Designing a minibinder against SsrA-binding protein

How does a small protein cover exposed hydrophobic side chains while also accommodating the charges around them? That is the problem posed by this site on SsrA-binding protein from the Microgenomates group, where a highly charged helix and a region of strands and loops each offer nonpolar surface. Nothing here is measured in an assay: the structures and all effects on binding are a model's predictions.

Target sequence: MRILNRRARHDYQILESFEAGVALTGAEVKSIKEGRADLGGSFAQIRDGEAWLLGANIPLYKGSSGAADYDPLRIRKLLVHRKEIVSLETKIKQKKLTLVPISLYTKGRLVKVKVALGRGKKKYEKRDAKRQKDIQREIERELKN

Starting binder: QDGFIFRFRRPNGYLYVGVQRRDGKYRVQIIKQDKDGNVRPIKNALISSLEAFREVLAEVKKQ

The two are predicted to dock like this:
Amino acid sequence: MRILNRRARHDYQILESFEAGVALTGAEVKSIKEGRADLGGSFAQIRDGEAWLLGANIPLYKGSSGAADYDPLRIRKLLVHRKEIVSLETKIKQKKLTLVPISLYTKGRLVKVKVALGRGKKKYEKRDAKRQKDIQREIERELKN
Amino acid sequence: QDGFIFRFRRPNGYLYVGVQRRDGKYRVQIIKQDKDGNVRPIKNALISSLEAFREVLAEVKKQ
Repeated sequence: MRILNRRARHDYQILESFEAGVALTGAEVKSIKEGRADLGGSFAQIRDGEAWLLGANIPLYKGSSGAADYDPLRIRKLLVHRKEIVSLETKIKQKKLTLVPISLYTKGRLVKVKVALGRGKKKYEKRDAKRQKDIQREIERELKN
Repeated sequence: QDGFIFRFRRPNGYLYVGVQRRDGKYRVQIIKQDKDGNVRPIKNALISSLEAFREVLAEVKKQ
């Protein structure tokens, strides 16, 4: 099963890509095997040597009894070799790139995600950029020890 | 569509705060990672004001 991020080519100029694992529950894997996931609007980011996937929608598996606290948009850990993380960080900083998932697929018993290094095509508003920086500063002020 | 994630050290591991733009609002997701690498969710809120955001952070700071 392969699920495409159809928005990725629309929103980003794709420069290169790599394959990563993703830490999933058994129920999430079952949803993906049924073709139930949406990568539109998702992105990845490396922070302090760890890679994270945000905004990927994996619906609750229909056969699951765990509906109460499941968040289909929960933050997920990407499984990327440490040497590759170091290389990616360098490229991202030098070229001001974004990590964007372009496909999600099964590979044997595992689920893999192809992640692109891309450059955004759209101009974003200065107001949105300022708002994000304000939120970022608030987080640092309140939570930094 | 844009967002970010940050890590903060805590006595028993790390706290990650993820923020992403969602339909004119911001989704704030907070997870804790223990020293063994196990991740658990702490908070998930959709906020539209800085005051609501500060309230989420104040609650999380107790973690």

The binder has four strands and a helix. At the start, its Phe4, Phe8, Phe53 and Leu57 lie along the target helix around Ile135, Ile139 and Leu143, while its Ile5, Tyr16, Ile31 and Val39 gather around target Trp52. Each round makes one or more swaps in the reference, the best design so far, and is judged against it.

1. Problem: What follows from proline in place of Lys43, in the binder's fourth strand? Solution: The swap is predicted to weaken binding greatly, and the reference stands. Lys43 has no lasting contact with the target, yet the variant cannot be placed reliably. Proline lacks an amide hydrogen and restricts the backbone, so a disturbed strand is a plausible cause.

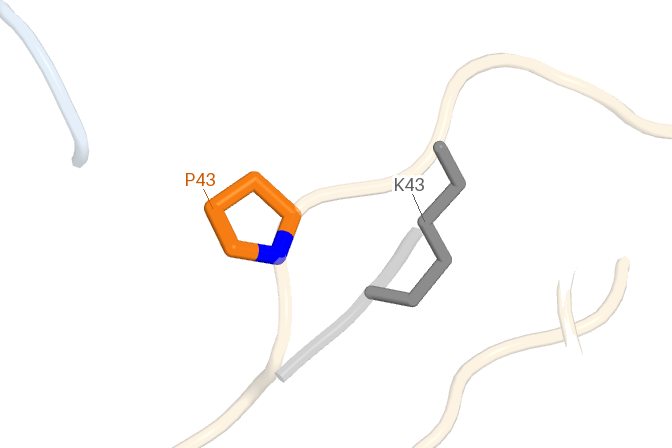
Proline in place of binder Lys43, overlaid on the earlier design's pose, with the old side chain gray, the new one orange and no target residue (blue in close-ups) near enough to draw. Throughout, dashed lines are the polar contacts of just the one model drawn; the text goes by what most predictions agree on, which may be fewer bonds.

2. Problem: How does phenylalanine in place of Arg22 fare in the binder's second strand? Solution: The variant is expected to be a weaker binder and is set aside. Arg22 rests against target Leu73, which might seem a good partner for a ring, but no dependable complex emerges. A rigid aromatic group may fit here less easily than an aliphatic chain.

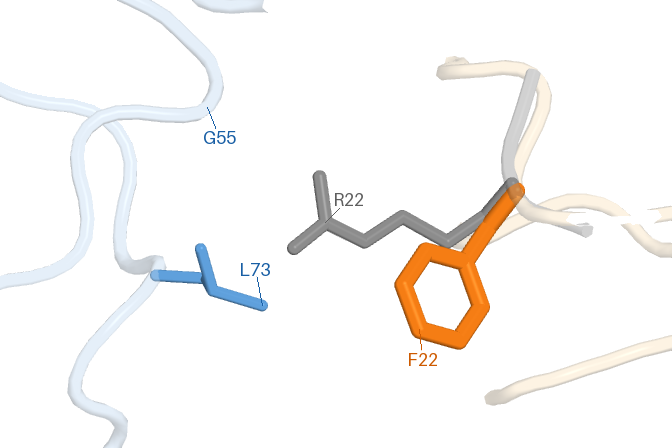
Phenylalanine in place of binder Arg22, with target Gly55 and Leu73.

3. Problem: What does lysine in place of Phe53 do in the binder's helix? Solution: It is computed to be strongly unfavorable, so Phe53 stays. The ring sits against target Ile135, Glu138 and Ile139, whereas the lysine variant's position is uncertain. Although lysine could in principle pair with the glutamate, losing the ring and bringing charge to the isoleucines probably costs much more.

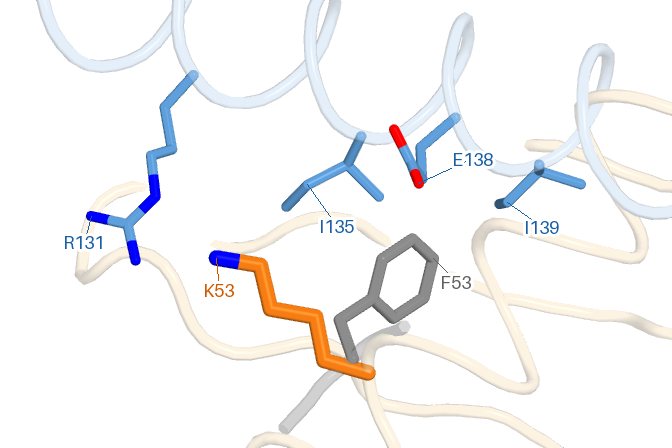
Lysine in place of binder Phe53, overlaid on the earlier design's pose, with target Arg131, Ile135, Glu138 and Ile139.

4. Problem: In the binder's first strand, what comes of glutamine in place of Phe4? Solution: A much weaker binder is expected, and the swap is dropped. Phe4 covers target Gln132, Ile135, Gln136 and Ile139; with glutamine, the model finds no convincing arrangement. A polar amide is presumably a poor cover for the isoleucines.

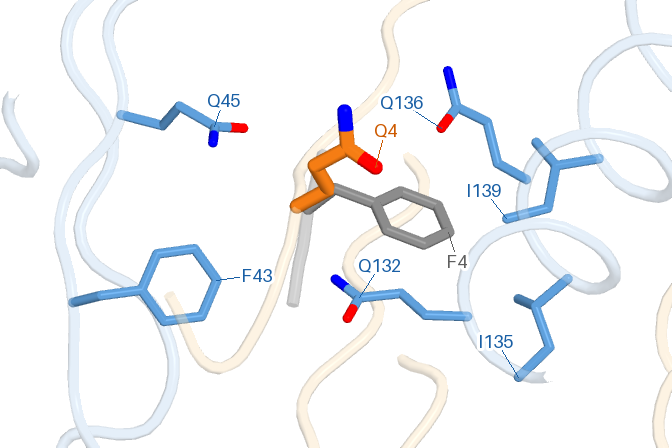
Glutamine in place of binder Phe4, with target Gln132, Ile135, Gln136 and Ile139.

5. Problem: Suppose the binder's helix carries tyrosine in place of Leu57: what then? Solution: This is predicted to weaken binding sharply, and leucine remains. Leu57 nestles among target Glu138, Ile139, Glu142 and Leu143, while tyrosine leaves the docking unresolved. Its longer, flat side chain and polar tip may not fit between the helices.

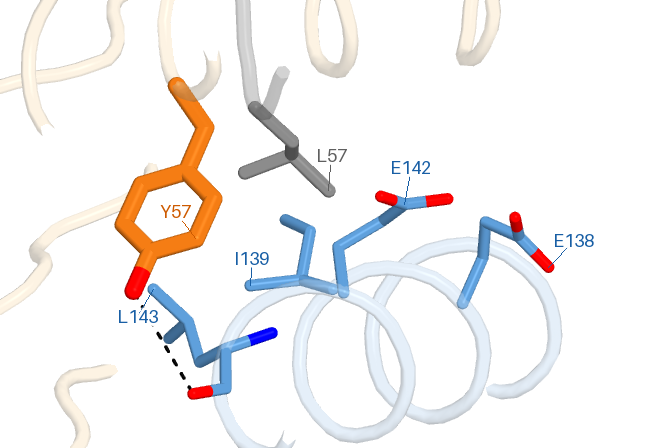
Tyrosine in place of binder Leu57, with target Glu138, Ile139, Glu142 and Leu143.

6. Problem: What is the effect of leucine in place of Arg7 in the binder's first strand? Solution: The swap is computed to be unfavorable and is not kept. The arginine lies against target Asp48 and forms a salt bridge with it. The variant yields no trustworthy structure of the complex, but leucine cannot make an ion pair, which suggests that positive charge matters here.

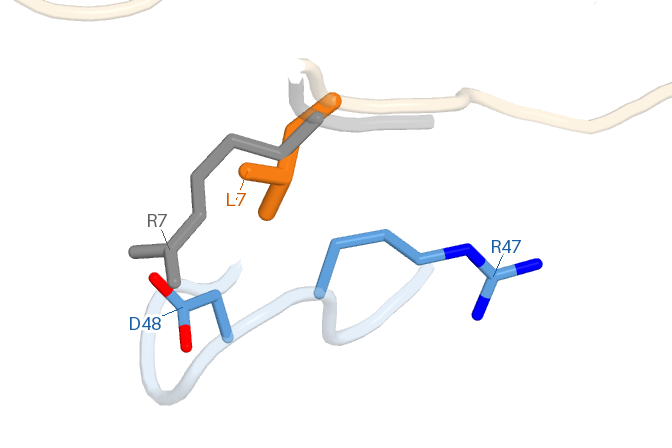
Leucine in place of binder Arg7, with target Arg47 and Asp48.

7. Problem: What about proline in place of Asp2, in the binder's opening loop? Solution: It is predicted to strengthen binding and enters the reference. Asp2 only grazes target Phe43 and Gln132, whereas proline settles against target Phe43 and Thr98. Its nonpolar ring likely suits that surface better than a carboxylate and may steady the loop. Elsewhere, binder Tyr26 gains a hydrogen bond to the backbone of target Asp128, and binder Arg27 takes over from Arg22 against target Leu73.

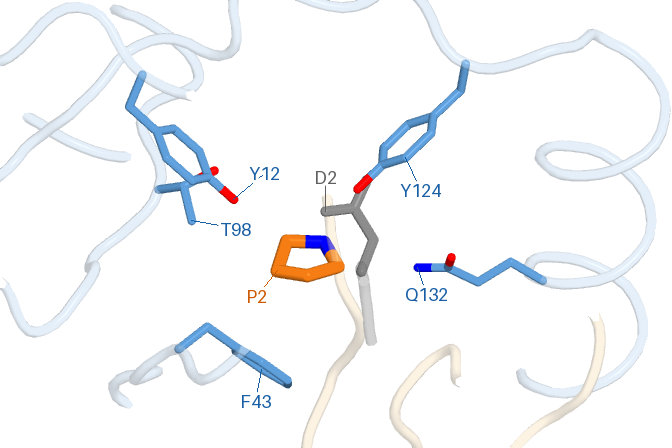
Proline in place of binder Asp2, with target Phe43, Thr98 and Gln132.

8. Problem: How does the binder respond to phenylalanine in place of Tyr16 in its second strand? Solution: It is expected to be a weaker binder, so tyrosine is retained. Either ring lies against target Trp52. Other contacts shift, with binder Phe6 gaining target Ile139 and binder Leu57 losing it. The missing hydroxyl may matter, but these contacts give no clear explanation.

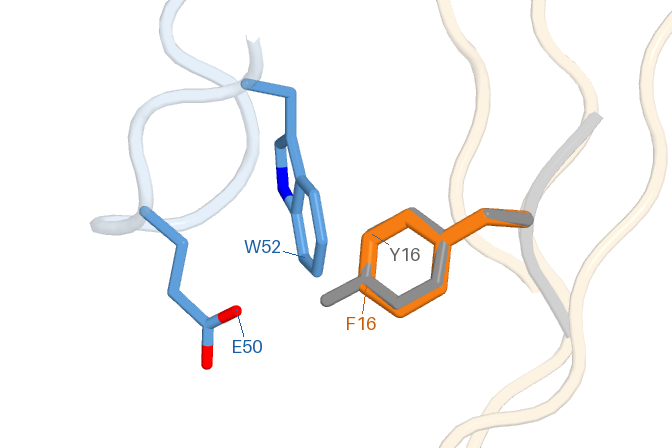
Phenylalanine in place of binder Tyr16, with target Glu50 and Trp52.

9. Problem: What happens with leucine in place of Ile5 and proline in place of Lys43, in the binder's first and fourth strands? Solution: Together they are computed to be highly unfavorable, and neither is adopted. Ile5 makes backbone hydrogen bonds to target Gln45 and Arg47 and touches Trp52, Leu54 and Ile75 there; binder Lys43 has no regular partner. The variant has no reliable placement. Round 1 makes proline the suspect, leaving leucine's own effect unknown.

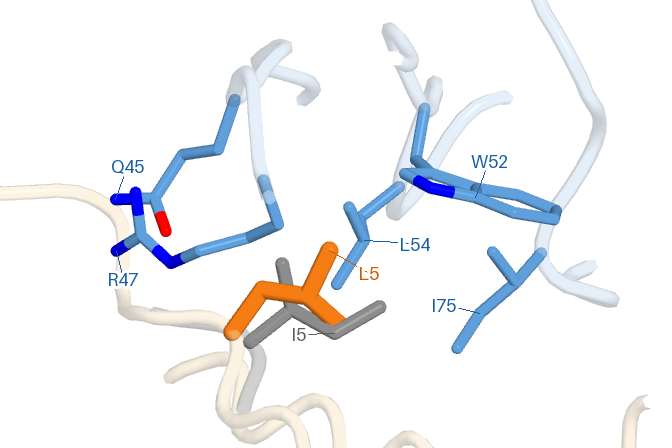
Leucine in place of binder Ile5, with target Gln45, Arg47, Trp52, Leu54 and Ile75.

10. Problem: At the binder's amino terminus, what does histidine in place of Gln1 bring? Solution: The swap is predicted to weaken binding, and the reference is unchanged. Gln1 hydrogen-bonds to the backbone of target Leu97 and, through its own backbone, to target Tyr124. Histidine merely brushes target Gln132, perhaps because its ring cannot match the reach of glutamine's flexible amide.

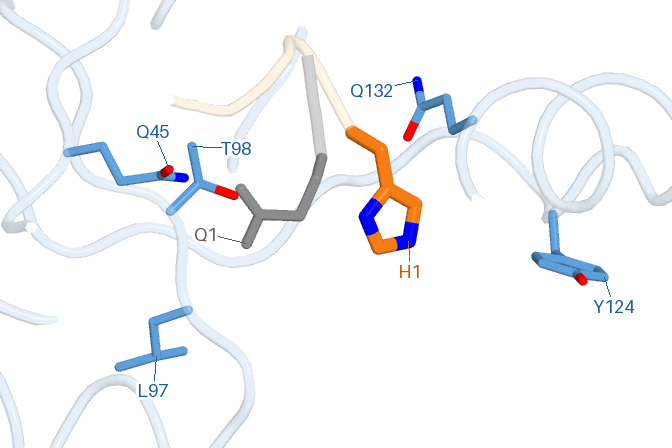
Histidine in place of binder Gln1, with target Leu97, Tyr124 and Gln132.

11. Problem: How do lysine in place of Arg7 and leucine in place of Arg22 fare together in the binder's first and second strands? Solution: A stronger binder is expected, and both swaps carry forward. Lysine keeps the salt bridge to target Asp48 and also pairs with target Glu50. Binder Arg22 only skims target Leu73, and leucine finds no consistent partner. Binder Phe6 gains target Ile139, while binder Ile5 loses some packing. The broader charge pairing may help, but neither swap is tested alone.

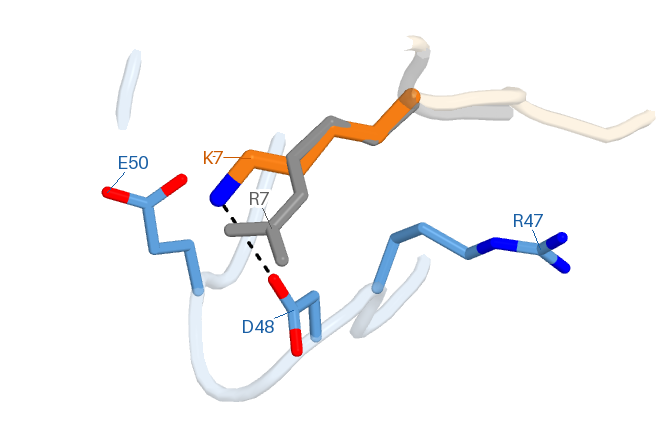
Lysine in place of binder Arg7, with target Arg47, Asp48 and Glu50.

12. Problem: What results from proline in place of Arg21 in the binder's second strand? Solution: This is predicted to weaken binding severely and is discarded. Arg21 leans on target Tyr124 and forms a salt bridge with target Asp128; proline hardly reaches target Gln132. Lost contacts and a strained backbone are both candidate causes, which this round cannot separate.

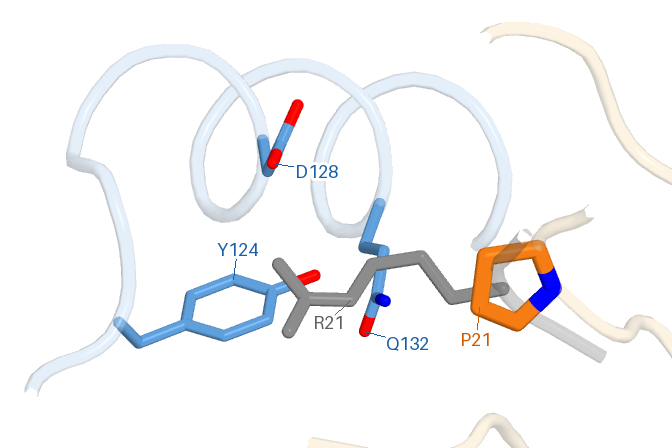
Proline in place of binder Arg21, with target Tyr124, Asp128 and Gln132.

13. Problem: And what of tyrosine in place of Arg21, at the same binder position? Solution: The swap is computed to be roughly neutral, so the reference keeps arginine. Tyrosine gives up target Tyr124 and Asp128 and lies against target Gln132, which binder Phe4 releases. The salt bridge thus seems replaceable, pointing to proline's backbone or small size as the likelier trouble in round 12.

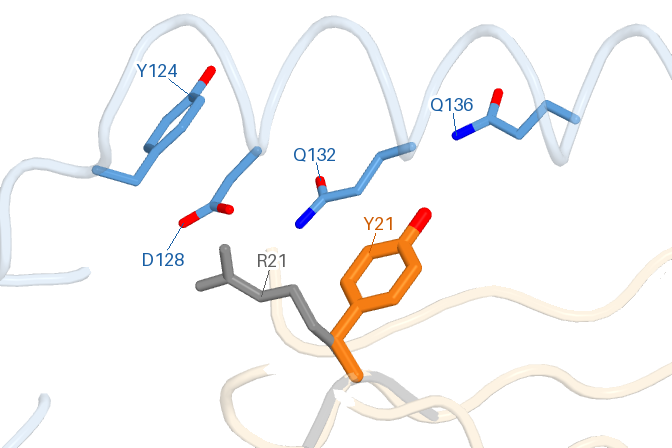
Tyrosine in place of binder Arg21, with target Tyr124, Asp128, Gln132 and Gln136.

14. Problem: What do tryptophan in place of Arg27 and methionine in place of Gln29 do in the binder's third strand? Solution: The variant is expected to be a far weaker binder, and both swaps are dropped. Arg27 rests on target Leu73, while Gln29 hydrogen-bonds to that residue's backbone and meets target Ile75. No credible complex is found for the new pair. Added bulk could crowd this target loop, though neither swap can be singled out.

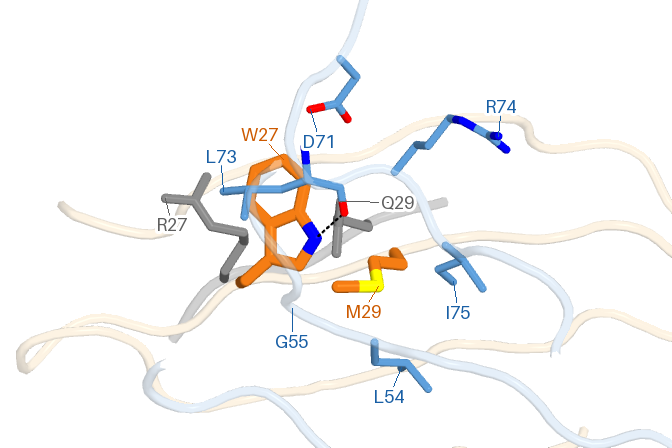
Tryptophan in place of binder Arg27 and methionine in place of binder Gln29, with target Asp71, Leu73 and Ile75.

15. Problem: In that same binder strand, what follows from serine in place of Gln29? Solution: It is computed to be favorable and joins the reference. Serine gives up glutamine's hydrogen bond to target Leu73 and its packing against target Ile75, making only glancing contact there. Meanwhile, binder Pro41 and Asn44 come to rest on target Asp71, and binder Gln1 regains a backbone hydrogen bond to target Tyr124. A smaller side chain may let its neighbors fit more closely.

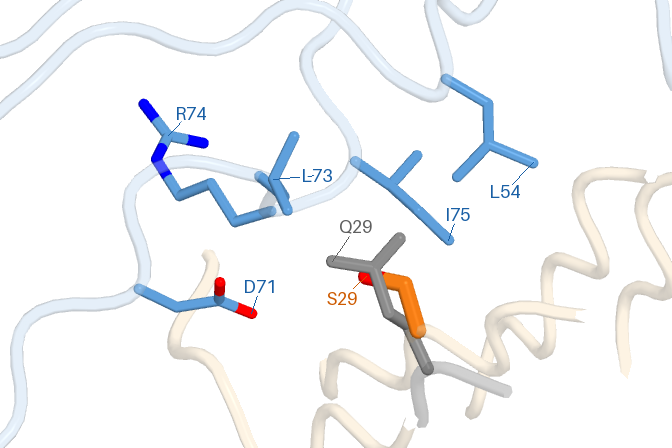
Serine in place of binder Gln29, with target Leu54, Asp71, Leu73, Arg74 and Ile75.

16. Problem: With this reference, how does proline in place of Lys43 fare in the binder's fourth strand? Solution: Again it is predicted to weaken binding greatly, and lysine stays. Lys43 scarcely meets target Asp71, while proline does sit against target Asp69. However, binder Phe4, Phe6 and Phe8 lose target Gln136, Glu140 and Lys144, respectively. A backbone distortion may be unsettling distant parts of the interface.

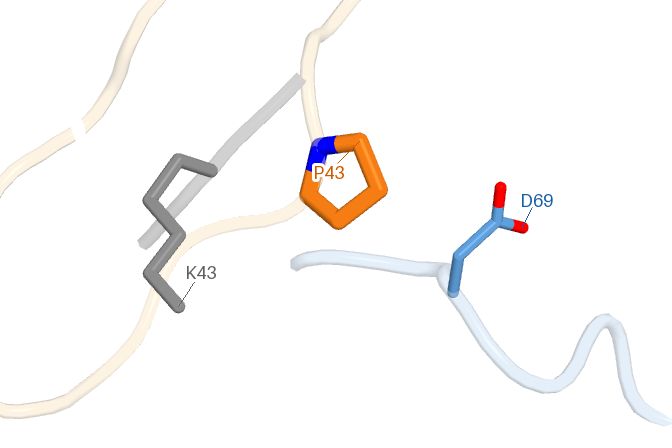
Proline in place of binder Lys43, with target Asp69.

17. Problem: What comes of leucine in place of Ile5 with glycine in place of Asn44, in the binder's first and fourth strands? Solution: The pair is predicted to strengthen binding and is kept. Leucine preserves contact with target Arg47, Trp52 and Leu54, and trades a backbone hydrogen bond to target Gln45 for packing. Glycine loses asparagine's hydrogen bond to target Asp71 and only brushes it. Elsewhere, binder Leu15 reaches target Leu143 and binder Leu22 reaches target Arg7. The binder may be reseating itself, but the credit cannot be divided between the swaps.

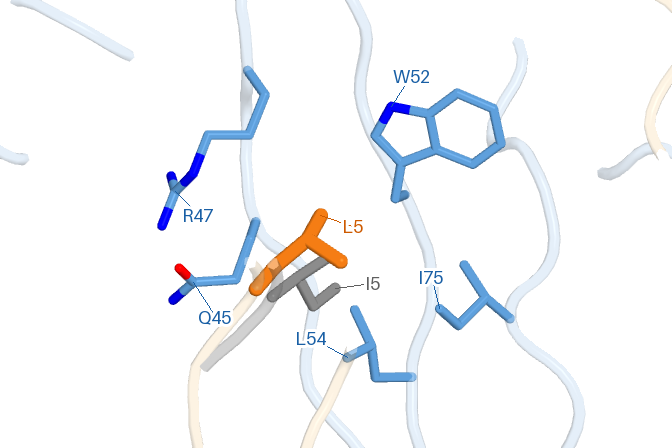
Leucine in place of binder Ile5, with target Gln45, Arg47, Trp52 and Leu54.

The best design overall comes from round 17 and carries Pro2, Leu5, Lys7, Leu22, Ser29 and Gly44. It is expected to be a far stronger binder than the start, and its interface is modelled with confidence.

Final binder: QPGFLFKFRRPNGYLYVGVQRLDGKYRVSIIKQDKDGNVRPIKGALISSLEAFREVLAEVKKQ

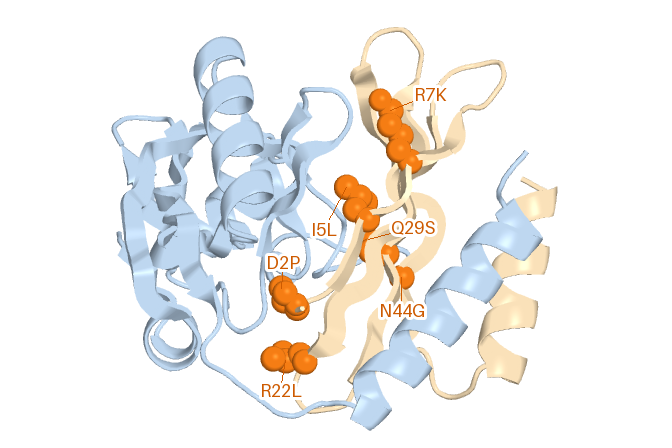
The whole final complex, with the target pale blue, the binder pale orange and side chains that differ from the start as orange spheres.

What, then, does this target want? The predictions favor well-fitted hydrophobic cover for its helix, especially binder Phe4, Phe53 and Leu57 around target Ile135 and Ile139. Binder Phe6 and Phe8 extend that cover, although neither is varied. Beside target Trp52, they favor an aliphatic side chain at binder position 5 and tyrosine at 16, which hydrogen-bonds to target Glu50 in the final model.

At the rim, the predictions favor proline at binder position 2 against target Phe43, glutamine over histidine at position 1, positive charge at 7 facing target Asp48, and a small serine at 29 near target Ile75. Binder position 21 accepts arginine or tyrosine. The binder's Leu5, Lys7, Leu22 and Gly44 are supported only as members of paired swaps.

In the binder, the predictions disfavor polar or charged replacements for Phe4 and Phe53, aromatic bulk at 22 or 57, tryptophan at 27 together with methionine at 29, loss of the charge at 7, and proline at strand positions 21 and 43.